# Mutating a minibinder against ribosomal protein bS16

The target is the bacterial small ribosomal subunit protein bS16.

Target sequence: MVAMRLARQGTNKRAFFRIVVAEKSFPRNGRTIENVGTYDPLKTDAQVVLKMDRVKFWLEKGAQPTLGVKNLLRKYLK

Starting binder sequence: MTERERLLEELALAEDDLEDFGMLVDTYRELHRRALAGELTEEDSGPNPVPYDPARPARKLQFNIDSYNMVFAKIEELKRKLAQ

Here is the predicted structure of the unmutated complex.
């Protein structure tokens, strides 16, 4: 099963996130298949950056986005 | 697909949901603490910052706590079903 989920980056005091596609059988902090975007909660502009063609490709292949990722993607998939 | 297989798939997705909300809670808890302490600066908001609204990290924190708790309860329910 392939998931689309968040991966923490930065430090505990300045965290931001990659949006990644990964196999569920892999360790959560291990290898990912692809980075498809970023989410930076502190930015006021470009807070969510997406590789939309890669996001759409993986969703069409049946990748399962987490609820956290679904919330970020909602305004970009219309 | 069997009922057990369906529950295991639901559990695996819910565990990823929990991890995502857990990371977001940690992030917004720290951001909220920094906002209350007056520690958010121009660096945190970019080169032309506007005054940071501490209510925003509080709302985001509460939303992610509520989401985490909802998913935690779902995971416990799925585990009970799988243990039958």
């Amino acid at each position: 099963m392939v998931a689309m989920r968040l991966a923490r980056q930065g430090t505990n005091k300045r965290a931001f996130f990659r949006i990644v596609v990964a196999e569920k059988s892999f360790p959560r902090n291990g290898r990912t298949i692809e980075n498809v975007g970023t989410y930076d909660p502190l930015k006021t502009d470009a807070q969510v950056v997406l590789k939309m063609d890669r996001v759409k490709f993986w969703l069409e292949k049946g990748a399962q986005p987490t609820l956290g990722v679904k919330n970020l993607l909602r305004k970009y998939l219309k | 697909m069997t009922e057990r297989e369906r529950l295991l798939e639901e559990l695996a997705l819910a565990e990823d949901d929990l991890e995502d909300f857990g990371m977001l809670v940690d992030t917004y808890r720290e951001l909220h603490r920094r906002a209350l302490a007056g520690e958010l600066t121009e660096e945190d908001s970019g080169p032309n910052p506007v005054p940071y609204d501490p209510a925003r990290p509080a709302r985001k924190l509460q939303f992610n706590i509520d989401s985490y708790n909802m998913v935690f309860a779902k995971i416990e329910e799925l585990k009970r079903k799988l243990a039958q």

All structures and outcomes here are computed predictions, not laboratory measurements.

## Design 1: A12V

In the binder's first helix, A12 makes a backbone hydrogen bond to target K24. What happens when it becomes valine?

Prediction: Computed binding is about the same. V12 rests against K24 in place of the hydrogen bond, apparently an even trade. The starting binder remains the best design so far.

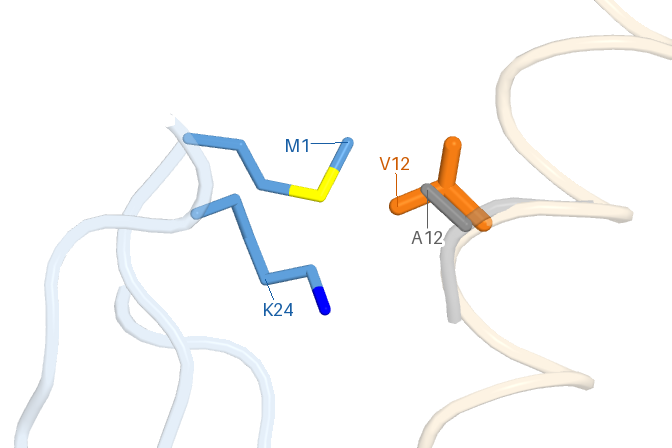
A12V near target M1 and K24, with the old side chain gray, the new one orange and target residues blue. The close-ups each come from a single predicted structure, whose polar contacts are dashed; some don't hold up in repeat predictions, and the text doesn't count them.

## Design 2: Y28N

Binder Y28, further along that helix, hydrogen-bonds to target Y39 and lies against P41. How does a small, polar asparagine fare here?

Prediction: Computed binding goes down, and the mutation is dropped. N28 hydrogen-bonds to target Q47, but both original contacts disappear and the binder shifts. Asparagine probably cannot replace the broad surface that an aromatic ring offers proline.

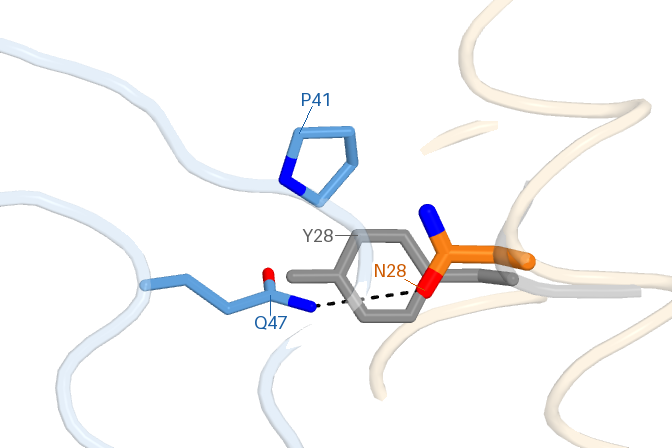
Y28N with target P41 and Q47, the old binder superimposed on the new pose.

## Design 3: V71L

V71, in the binder's second helix, only grazes target L67. What does the larger leucine do?

Prediction: Predicted binding is weaker, so valine stays. L71 finds no lasting contact with the target, and binder F21 loses touch with target G68. The extra bulk may disturb nearby packing.

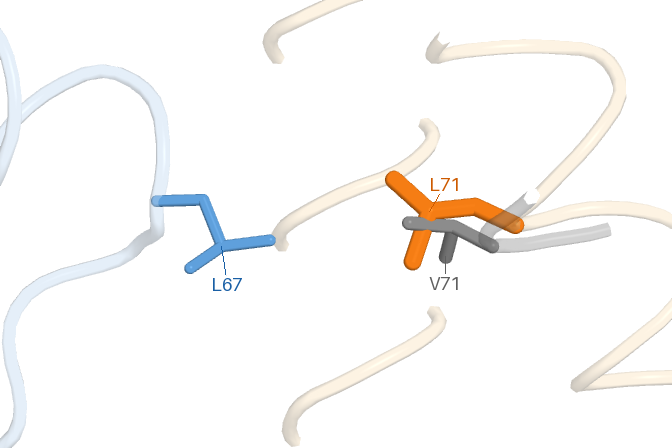
V71L beside target L67.

## Design 4: A12L and T27M

Binder A12 bonds to target K24 through its backbone, while T27, also in the first helix, touches target F17 and P41. What if both become longer hydrophobic residues?

Prediction: There is little change in computed binding, and neither mutation is kept. L12 retains the backbone bond, and M27 reaches target A15 as well as F17 and P41. Gains may be offset by losses elsewhere, including binder R56's hydrogen bond to the target P41 backbone.

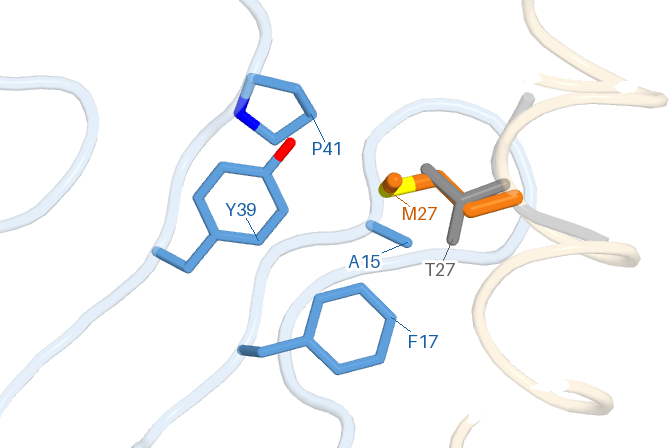
T27M among target A15, F17, Y39 and P41.

## Design 5: D20L and F21Q

Binder D20, midway along the first helix, hydrogen-bonds to target T66 and the L6 backbone and forms a salt bridge with R28. Its neighbor F21 covers target L67 and G68. What follows from making the first nonpolar and the second polar?

Prediction: Predicted binding is far weaker, with no reliable placement of the binder, and the pair is discarded. Leucine cannot make aspartate's polar bonds, and glutamine lacks phenylalanine's hydrophobic face. Either loss could be responsible.

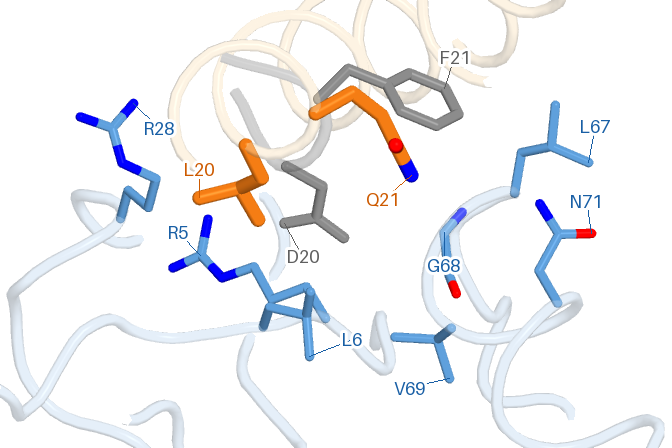
D20L and F21Q with target L6, R28, L67 and G68 among the surrounding residues.

## Design 6: A12H

Binder A12 meets target K24 through a backbone hydrogen bond. Does a histidine ring change the picture?

Prediction: Computed binding holds roughly steady, and alanine stays. H12 only brushes K24. With valine and leucine also tolerated, this side chain seems to matter little.

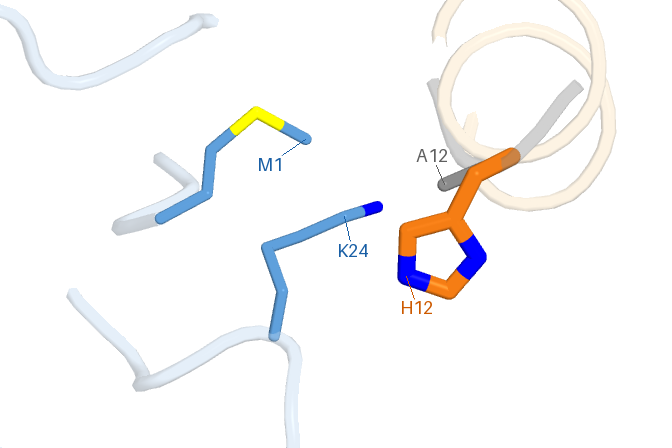
A12H near target M1 and K24.

## Design 7: L13I and M23Y

In the binder's first helix, L13 touches target Q64, and M23 lies across the target's strand residues L6, R8 and F17. How do isoleucine and tyrosine compare?

Prediction: Computed binding goes down sharply, and both are dropped. I13 keeps Q64 and adds target K24, but Y23 loses L6. The binder shifts, with its L24 leaving target L6 and its T27 leaving F17. A rigid ring may fit less well than flexible methionine, though L13I could contribute.

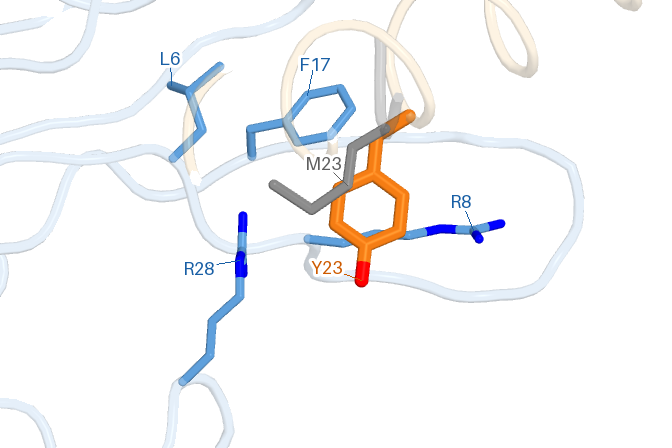
M23Y with target L6, R8, F17 and R28.

## Design 8: D17L and R34Q

Binder D17 sits against target T66 and L67 and hydrogen-bonds to the L67 backbone. R34, late in the same helix, bonds to the backbone of target K13. What if both lose their charge?

Prediction: The pair gives much weaker predicted binding and is set aside. No dependable bound arrangement emerges. Leucine's side chain cannot accept a hydrogen bond, and glutamine is shorter than arginine, so backbone bonds may be lost at either site.

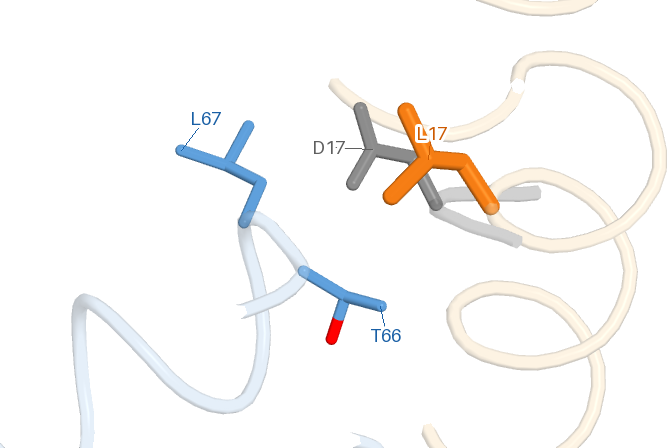
D17L beside target T66 and L67.

## Design 9: D17M and V71A

Binder D17 bonds to the backbone of target L67, a residue that binder V71 just reaches. What do methionine at 17 and alanine at 71 do?

Prediction: Computed binding falls steeply, the binder's position becomes uncertain, and neither mutation is kept. Target L67 lies at the start of a helix, where exposed backbone NH groups suit an aspartate. Removing that partner is a plausible cause, although V71A is not tested alone.

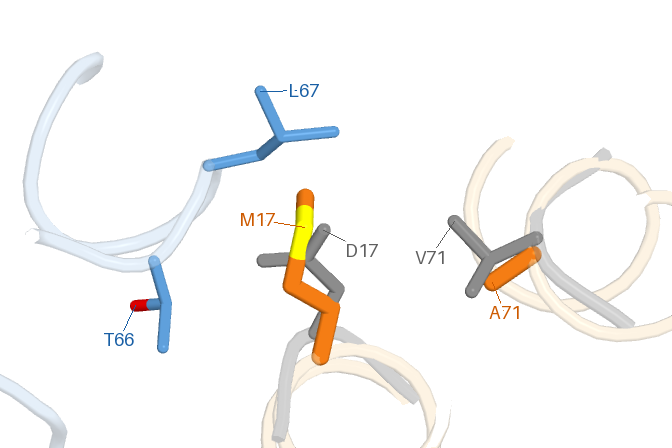
D17M and V71A near target T66 and L67, with the variant superimposed on the earlier design's pose.

## Design 10: D20R

Binder D20 hydrogen-bonds to target L6 and T66 and pairs with target R28. What does reversing its charge do?

Prediction: Predicted binding is far weaker, and no convincing complex forms. This single mutation shows how much depends on position 20. Arginine probably cannot fit the short aspartate's bonding geometry, and it brings positive charge toward target R28. D20 stays.

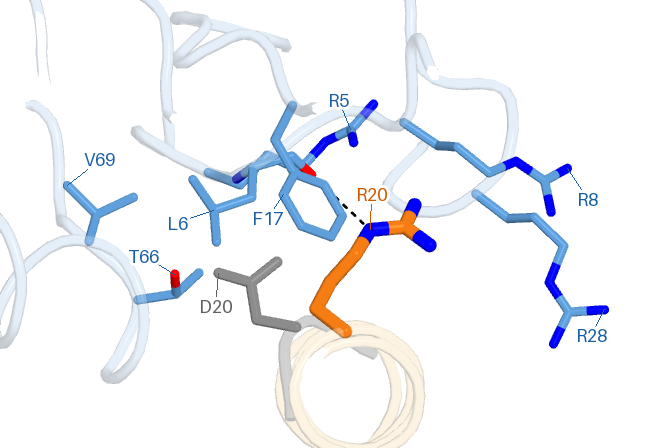
D20R amid target residues including R5, L6, R8, R28 and T66.

## Design 11: Y28R

Binder Y28 contacts target Y39 and P41. How does a long, positively charged side chain compare?

Prediction: Computed binding goes down, so tyrosine is retained. The new arginine touches target P41 and hydrogen-bonds to the backbones of P41 and K43, but the Y39 bond is gone and the binder shifts. As with asparagine, new hydrogen bonds do not seem to make up for the ring.

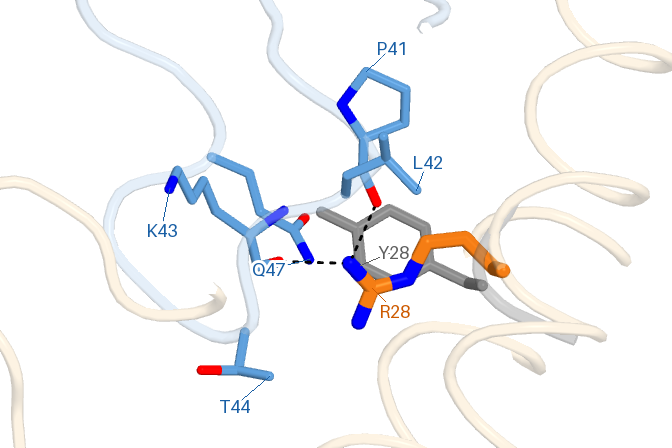
Y28R with the target loop from P41 to Q47, the old binder superimposed on the new pose.

## Design 12: M23H and R56N

Binder M23 touches target L6, R8 and F17, and R56, in the second helix, bonds to the target P41 backbone. What happens with histidine and asparagine in their places?

Prediction: A large drop in computed binding rules out the pair. H23 loses L6, N56 has no stable target contact, and the binder shifts. The lost L6 contact echoes M23Y and hints that rings fit poorly here, but the shorter residue at 56 may share the blame.

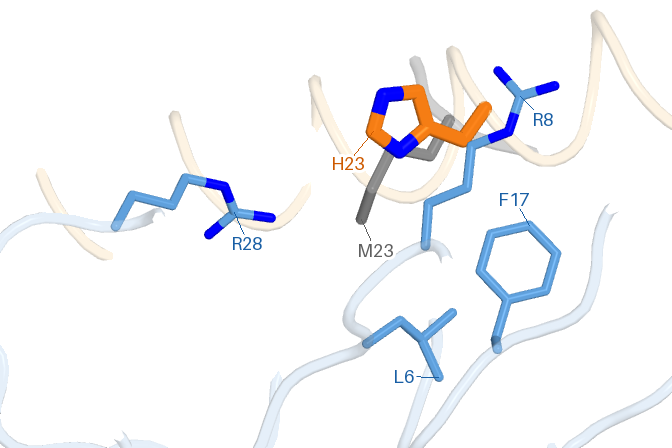
M23H with target L6, R8, F17 and R28.

## Design 13: E19R and L31Y

On the binder's first helix, E19 lies against target R28 and L31 against target L42. What comes of a charge reversal at 19 together with an aromatic ring at 31?

Prediction: Predicted binding is stronger, and this becomes the best design so far, carrying both mutations forward. R19 hydrogen-bonds to target N29, despite sitting near the positive R5, and Y31 keeps the L42 contact. In the binder's loop, D44 and S45 gain backbone hydrogen bonds with target R14 and T44, respectively. Closer engagement of that loop may explain the gain, which cannot be assigned to either mutation alone.

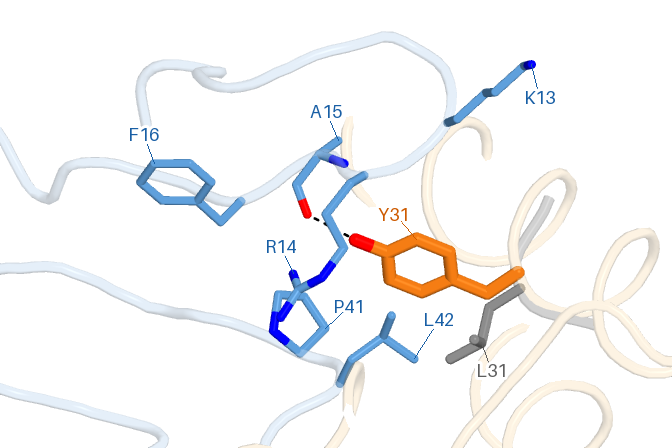
L31Y among target K13, R14, A15, F16, P41 and L42.

## Design 14: R34K and S45F

Binder R34 bonds to the target K13 backbone, and S45, in the binder's loop, shares a backbone-to-backbone hydrogen bond with target T44. How do lysine and phenylalanine fare?

Prediction: Computed binding is essentially unchanged from design 13, and neither is adopted. K34 preserves the bond to K13, suggesting that either long, basic residue can serve. F45 exchanges the hydrogen bond for packing against T44.

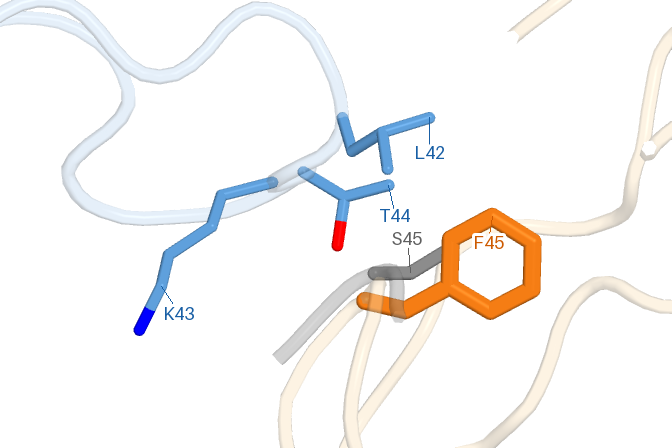
S45F beside target L42, K43 and T44.

## Design 15: D17Y and Y28M

Binder D17 touches target L67 and bonds to its backbone, while Y28 contacts target Y39 and P41. What if they become tyrosine and methionine?

Prediction: Predicted binding is much weaker, with no trustworthy pose, so both are discarded. The pair removes the aspartate at the target's helix start and the ring against P41. Earlier designs suggest that either could be costly.

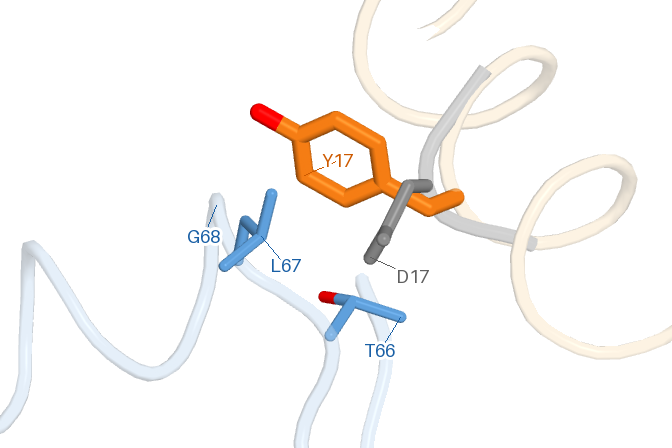
D17Y near target T66, L67 and G68, with the variant superimposed on the earlier design's pose.

## Design 16: R19E and Y28F

Binder R19 bonds to target N29 and sits near R5, and Y28 bonds to target Y39 while touching P41. What happens when 19 returns to glutamate and 28 loses its hydroxyl?

Prediction: Computed binding stays about level, leaving design 13 as the best design so far. E19 rests against target R28 again, and F28 keeps P41 without the Y39 bond. Unless the two effects cancel, the ring matters more than its hydroxyl, and arginine at 19 is dispensable.

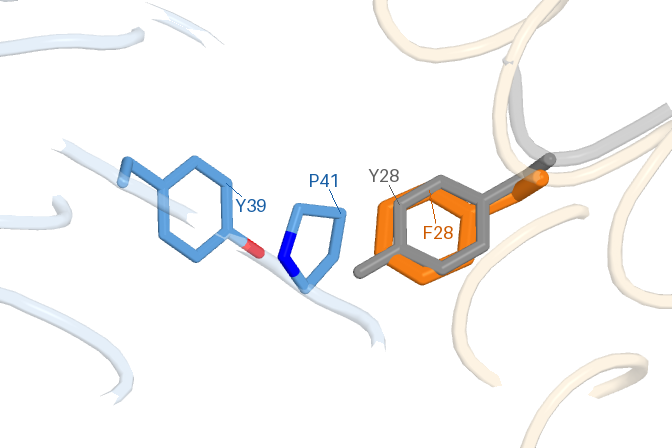
Y28F with target Y39 and P41.

## Design 17: D20E and E30R

Binder D20 hydrogen-bonds to target T66 and the L6 backbone, and E30, later in the helix, touches target K13. What do a longer acid at 20 and a positive charge at 30 do?

Prediction: Computed binding goes down, and the pair is not kept. E20 preserves aspartate's contacts, whereas R30 leaves K13 and only skims target N12. Arginine may be unwelcome beside this basic loop, or the longer glutamate may be strained.

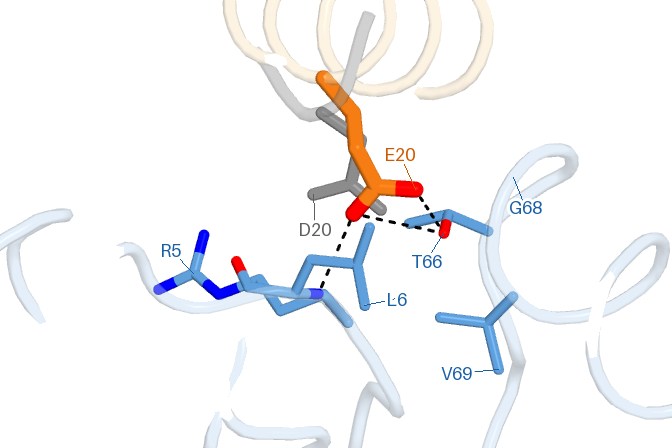
D20E with target R5, L6, T66, G68 and V69.

## Design 18: T41H

T41, in the binder's loop, has no consistent contact with the target. What is the effect of histidine here?

Prediction: Computed binding goes up, making this the best design so far, and H41 is carried forward. It has no steady target contact either. Elsewhere, binder Y31 now touches and hydrogen-bonds to target R14, binder R34 settles against target K13, and binder D44 loses its bonds to R14. The effect appears indirect, perhaps through a change in loop shape.

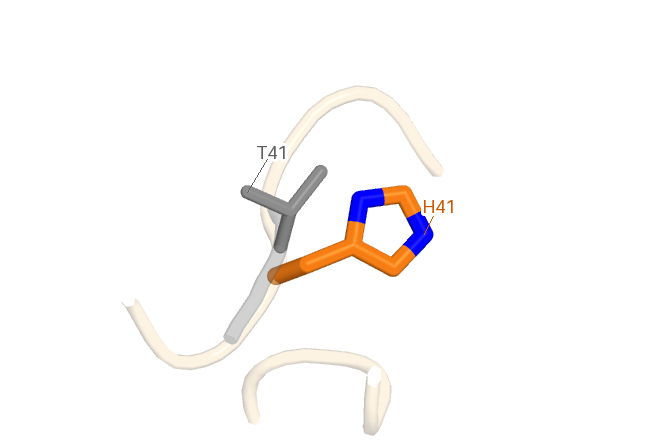
T41H, with no target residue close enough to be drawn.

## Design 19: L13F and Y52R

Binder L13 touches target Q64, and Y52, in the binder's loop, lies against target L42. How do phenylalanine and arginine compare?

Prediction: Predicted binding is similar to that of design 18, and neither mutation is kept. F13 reaches target M1 and K24 as well as Q64, while R52 trades packing for a hydrogen bond to the L42 backbone. The changes may be individually small or may offset each other.

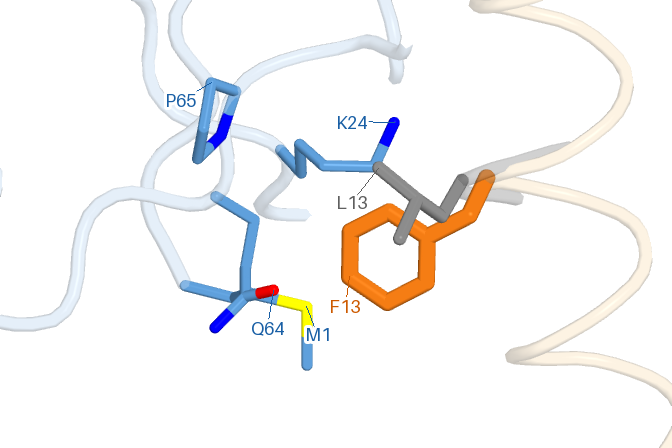
L13F with target M1, K24, Q64 and P65.

## What this target wants from a binder

The best design overall is design 18, which carries E19R, L31Y and T41H and has far stronger predicted binding than the starting binder.

Final binder sequence: MTERERLLEELALAEDDLRDFGMLVDTYREYHRRALAGELHEEDSGPNPVPYDPARPARKLQFNIDSYNMVFAKIEELKRKLAQ

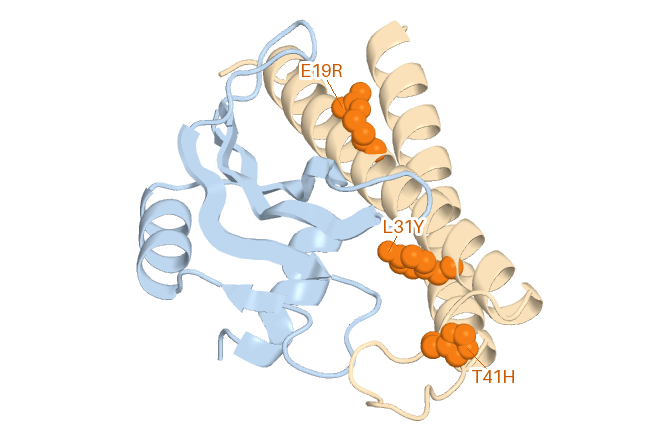
The final complex, with the target pale blue, the binder pale orange and side chains that differ from the start as orange spheres.

The predictions favor a binder whose first helix carries most of the interface, with aspartates at 17 and 20 bonding to the target backbone at L67 and L6. The evidence is most direct for D20, since D17 is only changed alongside other mutations. Around them, the modelled interface uses hydrophobic side chains: binder F21 against target L67 and G68, and flexible M23 with L24 against target L6 and F17.

Further along, the predictions favor an aromatic ring at binder position 28 against target P41, and accept arginine or lysine at 34 for the target K13 backbone. In the final model, binder Y31 spans target R14, A15, P41 and L42. Histidine at binder position 41 helps computed binding without a steady contact of its own, while position 12 tolerates varied side chains.

The changes to avoid, by these predictions, are arginine at binder position 20, asparagine or arginine at 28, and leucine at 71. Paired mutations also caution against replacing the aspartate at 17 or putting a ring at 23.